The binder, a nanobody, covers a patch of helices and loops on a PTS EIIA type-2 domain-containing protein from Erysipelotrichaceae. The patch mixes hydrophobic side chains, charged groups and exposed backbone.

Target sequence: MHFDTKEEILDFMIKKLEAENAVKPGFRKSVYKREKIGSTLLENGVAIPHGMPTEVNKTSIVVATLENPVKWSSHWADLIILLAVPENNANEFESMIIELYSLISNTEIIKTIKNAVHVDELL

Starting nanobody: QVQLVESGGGLVQAGGSLRLSCAASGRTFNIYSMGWFRQAPGKEREFVAAINHNGESTYYADSVKGRFTISRDNAKNTVYLQMNSLKPEDTAVYYCAAADLSVFELDSPSSYKYWGQGTQVTVSS

Here is the predicted structure of the unmutated complex.
Amino acid sequence: MHFDTKEEILDFMIKKLEAENAVKPGFRKSVYKREKIGSTLLENGVAIPHGMPTEVNKTSIVVATLENPVKWSSHWADLIILLAVPENNANEFESMIIELYSLISNTEIIKTIKNAVHVDELL
Amino acid sequence: QVQLVESGGGLVQAGGSLRLSCAASGRTFNIYSMGWFRQAPGKEREFVAAINHNGESTYYADSVKGRFTISRDNAKNTVYLQMNSLKPEDTAVYYCAAADLSVFELDSPSSYKYWGQGTQVTVSS
């Protein structure tokens, strides 16, 4: 199974967090709301969707690498990192993004991630 | 962690133009959304414009829409405010601000963690 749209991959990744009770019901809506404010696309084909901290029960990260990039706003993404960080860890969020950005800015690290992790979309 | 320094303010005649710049220190500039705010004496700080971290989305206060343009150059760690058709009511101290990606409201001062010192813009009639 592959993903054709941003919404399809987001739906899939959010469902994983919902199934683990990592997030509250309002998390899904908040992720889409956040993307509408301005896409979470970074360079190197990486997007970092995330939801409202008040809708998160525990810190969680879902990583998806796509064989075929999907349209993400005005560009394409093939590495999606869905972040869930609870309200009481708000300072942790900025630190996590700084660390993630450092990793994805290294071309050898991003190649290693993309080669080592493939999301078989419900595969 | 992020230091912001505004420049380009000054005195200009009504109808004129100014370009404000905000230089950011740090190689992590690309993960911050940027905003411009202004404050006239005796008034609350008000939202002017914002741009998301990758430059794809821009937002403007109604009072400046069509006259002001926000842009950013991530290679130079700089955000700009091009101000055209200036009016005396645009007179204020203009502040550059940065918000991390966790924020859901770019037009609220409370969303912004890092602030510059401000630059004065005075529009004479």

Every structure and outcome here is computed, and none comes from an assay. Numbering runs sequentially along each chain, not by an antibody scheme. Residues written like R34 are the target's, while numbered positions are the binder's. The reference is the best design so far, initially the starting nanobody.

## Trial 1

What follows from H to K at position 53, E to Q at position 56 and D to K at position 100? In CDR2, the histidine contacts T40 and the L41 backbone, and the glutamate hydrogen-bonds to S39, S73 and S74. The CDR3 aspartate sits beside like-charged E94.

Result: Predicted affinity falls sharply. No reliable binding arrangement emerges, so the cause cannot be located.

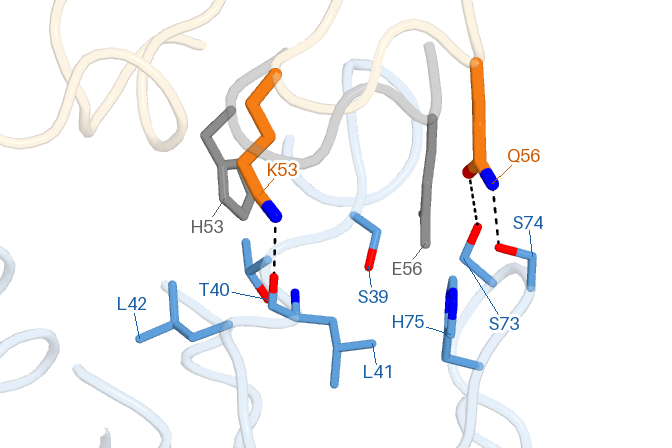
The swaps at positions 53 and 56 near S39, T40 and L41, with old side chains gray, new ones orange and target residues blue. Dashes in these pictures mark polar contacts in a single prediction; the text counts only contacts that most of the models share.

## Trial 2

How do Y to S at position 32, E to P at position 56 and F to T at position 104 fare? The CDR1 tyrosine hydrogen-bonds to E94, the glutamate bonds to three target serines, and the CDR3 phenylalanine lies against S30, R34, I37, G51 and M52.

Result: The modelled interaction gets much weaker. Serine loses steady contact, proline only grazes S74, and threonine reaches just K33 and M52. Lost hydrogen bonds and lost ring surface probably both matter.

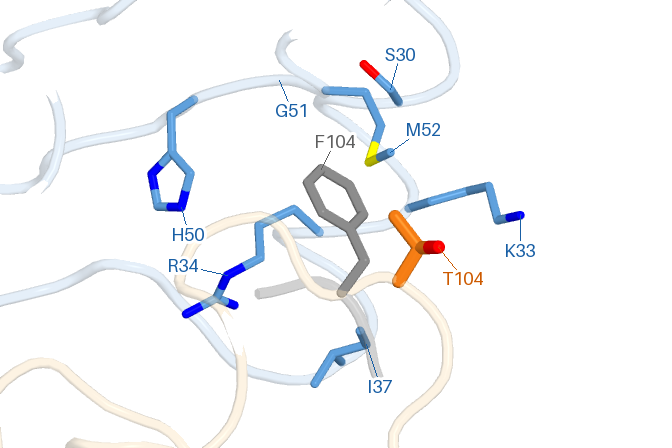
F to T at position 104, near K33 and M52.

## Trial 3

What about T to W at position 28, N to F at position 52 and L to Q at position 106? These residues, one per CDR, make little or no target contact.

Result: The set is predicted to be advantageous and becomes the reference. Tryptophan rests against I98 and Y101, and phenylalanine against R34, I37 and G38, while glutamine only skims I37. The rings plausibly help by covering unused surface, though neither is tested alone.

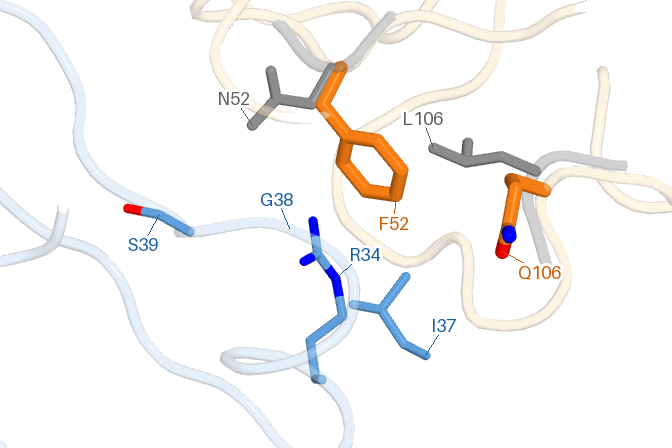
The swaps at positions 52 and 106, near R34, I37 and G38.

## Trial 4

What comes of F to N at position 52, E to D at position 56 and V to G at position 103? The ring covers R34, I37 and G38, the glutamate bonds to S73 and S74, and the valine's backbone bonds to R34.

Result: Together they are predicted to be strongly deleterious. Glycine keeps the backbone bond, but asparagine and aspartate hardly meet the target. Aspartate, one carbon shorter, may not reach the serines.

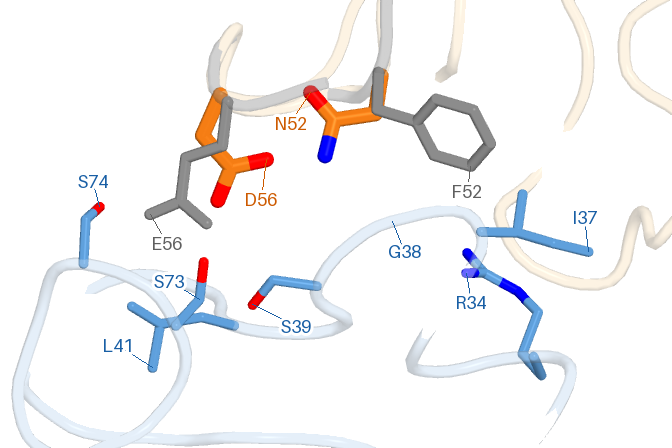
The swaps at positions 52 and 56, near I37, S73 and S74.

## Trial 5

How does the design take F to W at position 52, S to G at position 57 and L to V at position 101? The phenylalanine covers R34, I37 and G38, which the serine at most brushes. The CDR3 leucine touches I48 and I97, its backbone bonding to R34 and H50.

Result: Predicted affinity drops steeply. Tryptophan and valine keep the old contacts and add one each, while glycine has none and position 59 stops resting against I37. These contacts do not explain so large a loss.

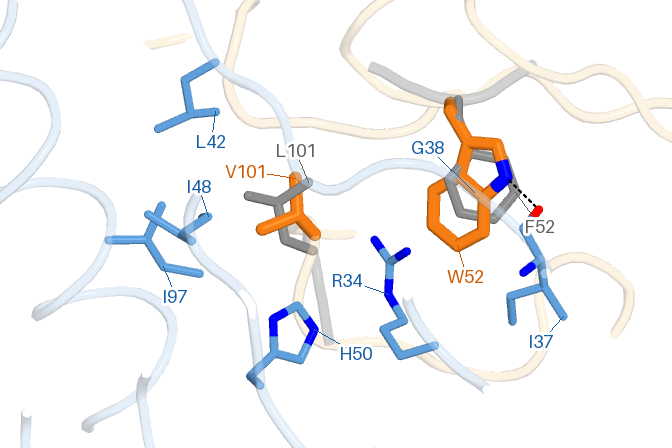
The swaps at positions 52 and 101, near I37, I48 and I97.

## Trial 6

What do F to V at position 52, Y to F at position 59 and L to D at position 101 do? The phenylalanine and tyrosine both touch I37, the tyrosine also bonding to its backbone. The leucine meets I48 and I97.

Result: The modelled interaction gets weaker. Valine loses contact and position 59 loses its hydrogen bond. Aspartate gains a salt bridge to R34 and a bond to H50, which apparently cannot offset the lost contacts.

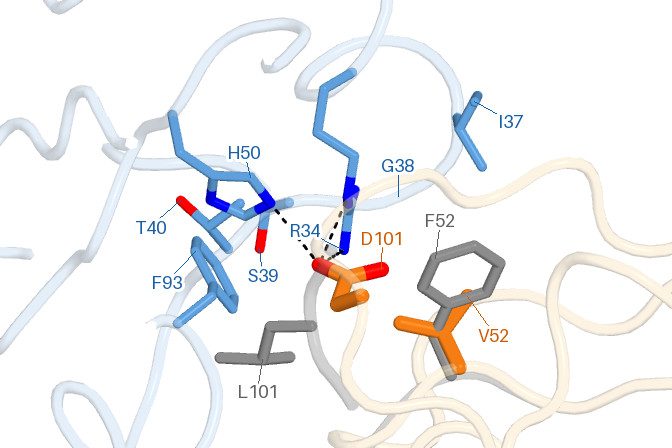
The swaps at positions 52 and 101, near R34 and H50.

## Trial 7

Where do W to T at position 28, F to N at position 52 and V to G at position 103 lead? The rings cover I98, Y101 and the stretch around I37, and the valine's backbone bonds to R34.

Result: The swaps are predicted to be damaging. Both ring patches are largely vacated, while glycine keeps its bond. The loss is milder than in trial 4, hinting that aspartate at position 56 is costly there.

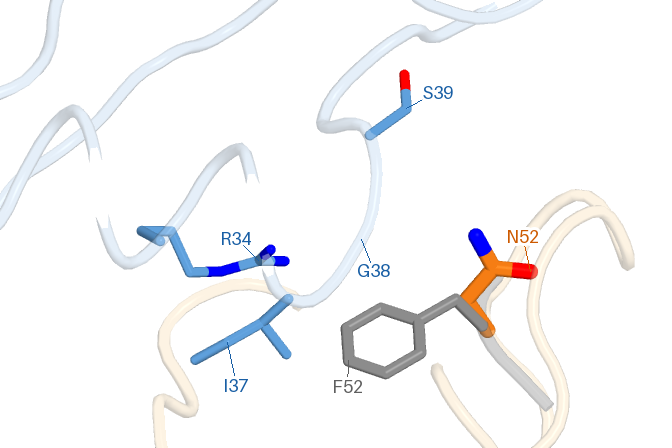
F to N at position 52, near R34, I37 and G38.

## Trial 8

What happens with L to I at position 101, F to H at position 104 and Y to K at position 114, all in CDR3? The leucine touches I48 and I97, the phenylalanine meets S30, R34, G51 and M52, and the tyrosine bonds to E94.

Result: Predicted affinity falls a long way. Isoleucine adds contacts, but histidine misses S30, lysine scarcely reaches E94, and position 113 loses its salt bridge to E94. The looser hold there may contribute.

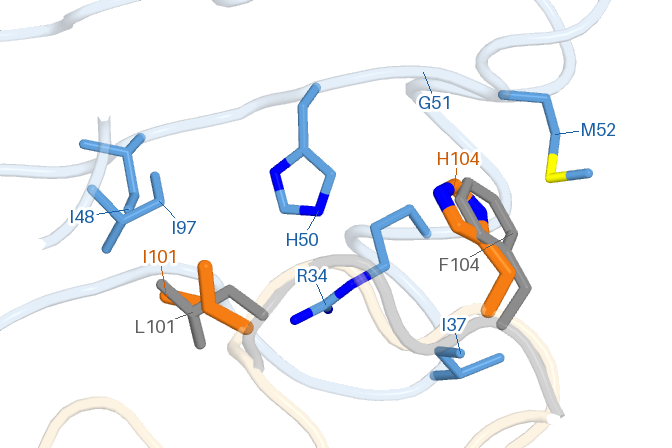
The swaps at positions 101 and 104, near I48, H50 and M52.

## Trial 9

How does CDR2 respond to F to N at position 52, N to M at position 54 and E to D at position 56? The ring covers I37, the asparagine bonds to the S39 and L41 backbone, and the glutamate to S73 and S74.

Result: The combination is predicted to be highly damaging. All three replacements make only glancing contact, so the loop probably loses both packing and polar anchors.

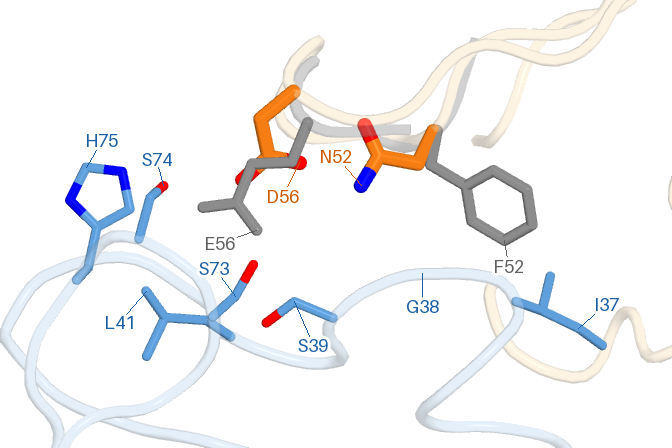
The swaps at positions 52 and 56, near G38, S73 and S74.

## Trial 10

What about I to F at position 31, H to V at position 53 and N to S at position 54? The CDR1 isoleucine touches I97, I98 and Y101, while the histidine and asparagine both bond to the L41 backbone.

Result: The modelled interaction weakens greatly. Phenylalanine keeps the same partners, but valine and serine lose the backbone bonds, a likely source of the decline.

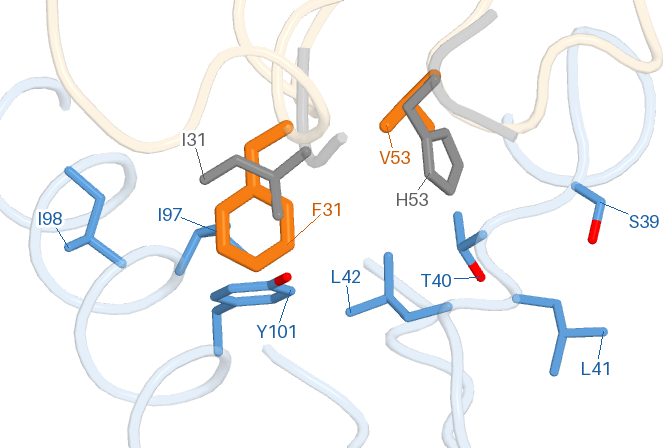
The swaps at positions 31 and 53, near L41, I97 and Y101.

## Trial 11

What follows from N to D at position 54, L to I at position 101 and Y to F at position 114? The asparagine bonds to the S39 and L41 backbone, the leucine meets I48 and I97, and the tyrosine bonds to E94.

Result: A large fall in affinity is predicted. Isoleucine adds T40, but the other two lose their hydrogen bonds, plausibly because neither new side chain can donate one.

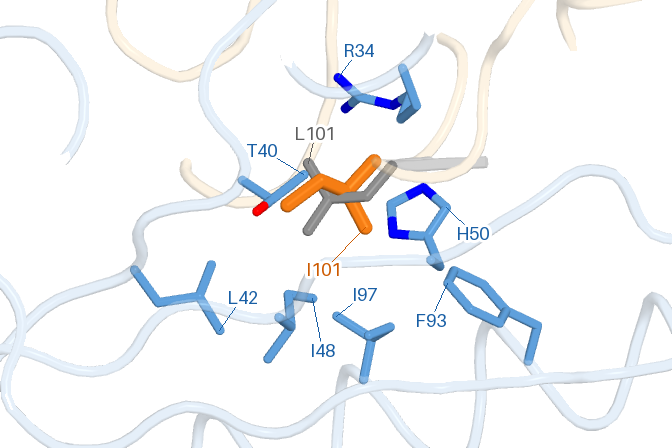
L to I at position 101, near T40, I48 and I97.

## Trial 12

How do L to K at position 101, V to F at position 103 and F to R at position 104 fare? The leucine and phenylalanine supply hydrophobic contact, and the valine's backbone bonds to R34.

Result: They are predicted to be severely deleterious, and the binder's placement becomes uncertain. Two new positive charges near R34 may be repelled.

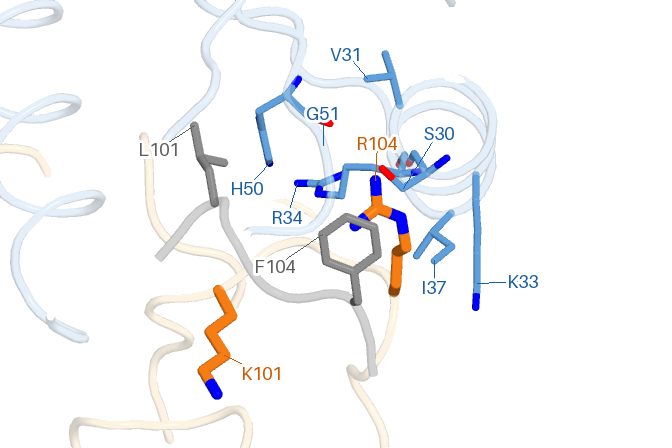
The swaps at positions 101 and 104, laid onto the reference's pose near R34 and H50.

## Trial 13

What comes of Y to E at position 32, E to K at position 56 and F to L at position 104? The tyrosine bonds to E94, the glutamate to S73 and S74, and the ring spans S30, R34, G51 and M52.

Result: Predicted affinity plunges, leaving no trustworthy complex to inspect. An acid facing E94, a reversed charge by the serines and a missing ring could each contribute.

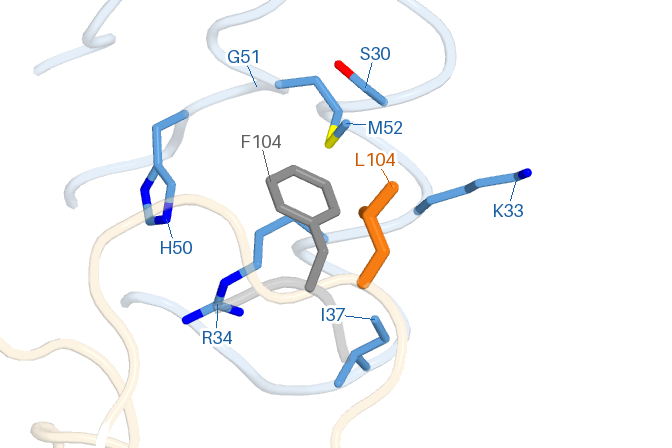
F to L at position 104, near R34, G51 and M52.

## Trial 14

What do F to Y at position 52, Y to H at position 59 and F to I at position 104 do? The first two rings touch I37, the tyrosine also bonding to its backbone, and the third spans S30, R34, G51 and M52.

Result: The modelled interaction becomes far weaker. Position 52 keeps its partners, but histidine loses contact and isoleucine touches only I37. The site by M52 seems to suit a broad ring better.

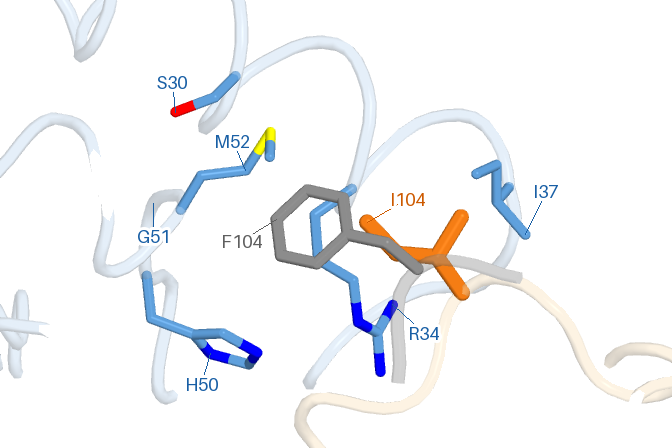
F to I at position 104, near I37 and M52.

## Trial 15

Where do N to Y at position 54, L to V at position 101 and Y to K at position 114 lead? The asparagine bonds to the S39 and L41 backbone, the leucine touches I48 and I97, and the tyrosine bonds to E94.

Result: The set is predicted to be very damaging. Valine keeps its partners, and lysine forms a salt bridge to E94 as position 113 loses its own. The new tyrosine meets L41 and H75 without the backbone bonds, a likely cost.

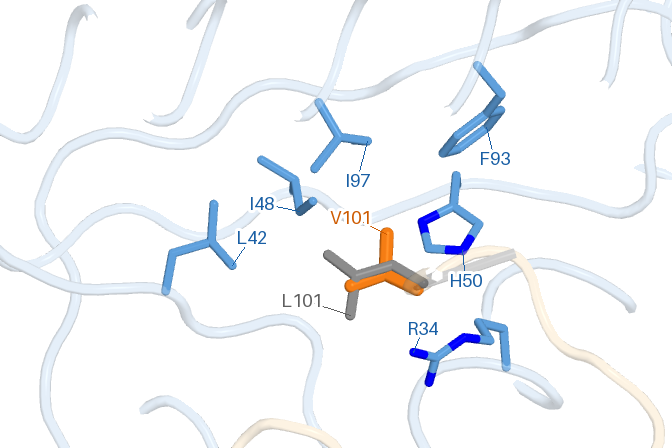
L to V at position 101, near I48, H50 and I97.

## Trial 16

How about W to L at position 28, F to N at position 52 and Q to L at position 106? The rings cover I98, Y101 and the I37 stretch, which the glutamine just brushes.

Result: Predicted affinity falls. Position 28 keeps only Y101, and the other two make little or no contact, again suggesting that the rings' coverage is useful.

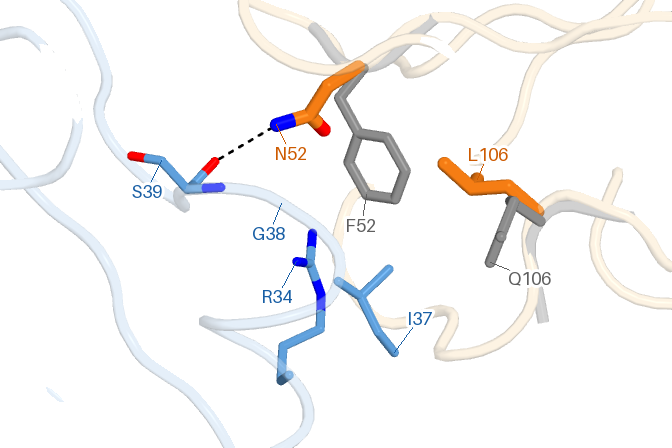
The swaps at positions 52 and 106, near I37 and G38.

## Trial 17

What happens with Y to R at position 32, L to Y at position 101 and F to Y at position 104? The tyrosine bonds to E94, the leucine touches I48 and I97, and the phenylalanine spans S30, R34, G51 and M52.

Result: The swaps are predicted to be beneficial and give a new reference. Tyrosine at position 101 contacts T40, L42, I48, H50 and I97 and bonds to the T40 backbone. Position 104 keeps its partners and adds bonds to the H50 and M52 backbone. Arginine hardly reaches E94, so the gain probably comes from the tyrosines combining packing with hydrogen bonding.

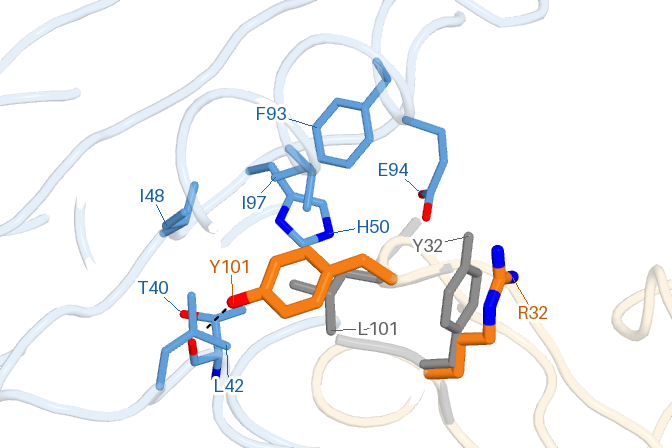
The swaps at positions 32 and 101, near T40, I48 and E94.

## Trial 18

What follows from S to L at position 57, Y to F at position 59 and Y to E at position 104? The first two bond to the I37 backbone, and the third sits against R34 and bonds to the H50 and M52 backbone.

Result: The modelled interaction gets much weaker, with no dependable binding arrangement. Removing three hydroxyls and a well-seated ring is a plausible cause.

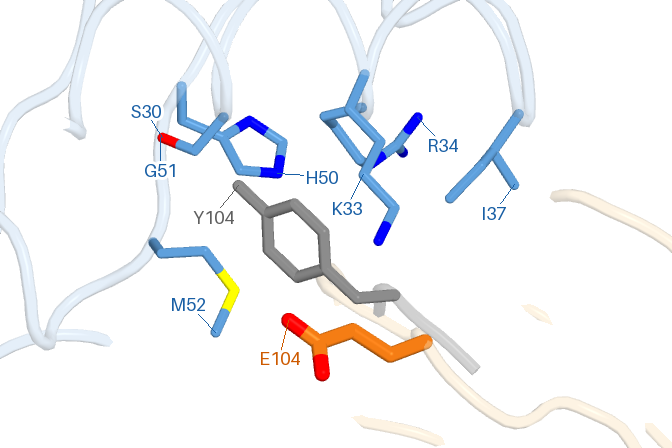
Y to E at position 104, near R34, H50 and M52.

## What the target wants

The best design carries the swaps of trials 3 and 17, and its predicted interaction is confidently modelled and far stronger than at the start.

Final nanobody: QVQLVESGGGLVQAGGSLRLSCAASGRWFNIRSMGWFRQAPGKEREFVAAIFHNGESTYYADSVKGRFTISRDNAKNTVYLQMNSLKPEDTAVYYCAAADYSVYEQDSPSSYKYWGQGTQVTVSS

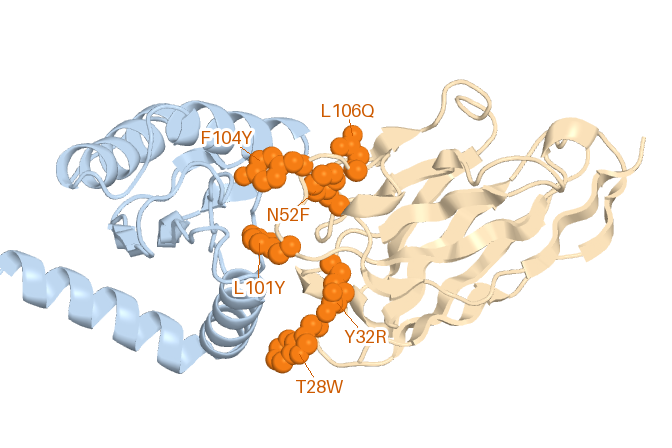
The final complex, with the target pale blue, the binder pale orange and side chains that differ from the start as orange spheres.

Swaps always come in threes, so individual roles are inferred. The predictions favor aromatic side chains at four positions: tryptophan at 28 over I98 and Y101, phenylalanine at 52 over R34, I37 and G38, and tyrosines at 101 and 104 that both pack and bond to target backbone. They also favor keeping CDR2's hydrogen-bonding residues: histidine at 53 and asparagine at 54 for L41, glutamate at 56 for S39, S73 and S74, and serine at 57 and tyrosine at 59 for I37.

They argue against shortening or replacing those polar anchors, shrinking the rings, or putting charges at positions 101 and 104. A new salt bridge alone is no sign of better predicted binding.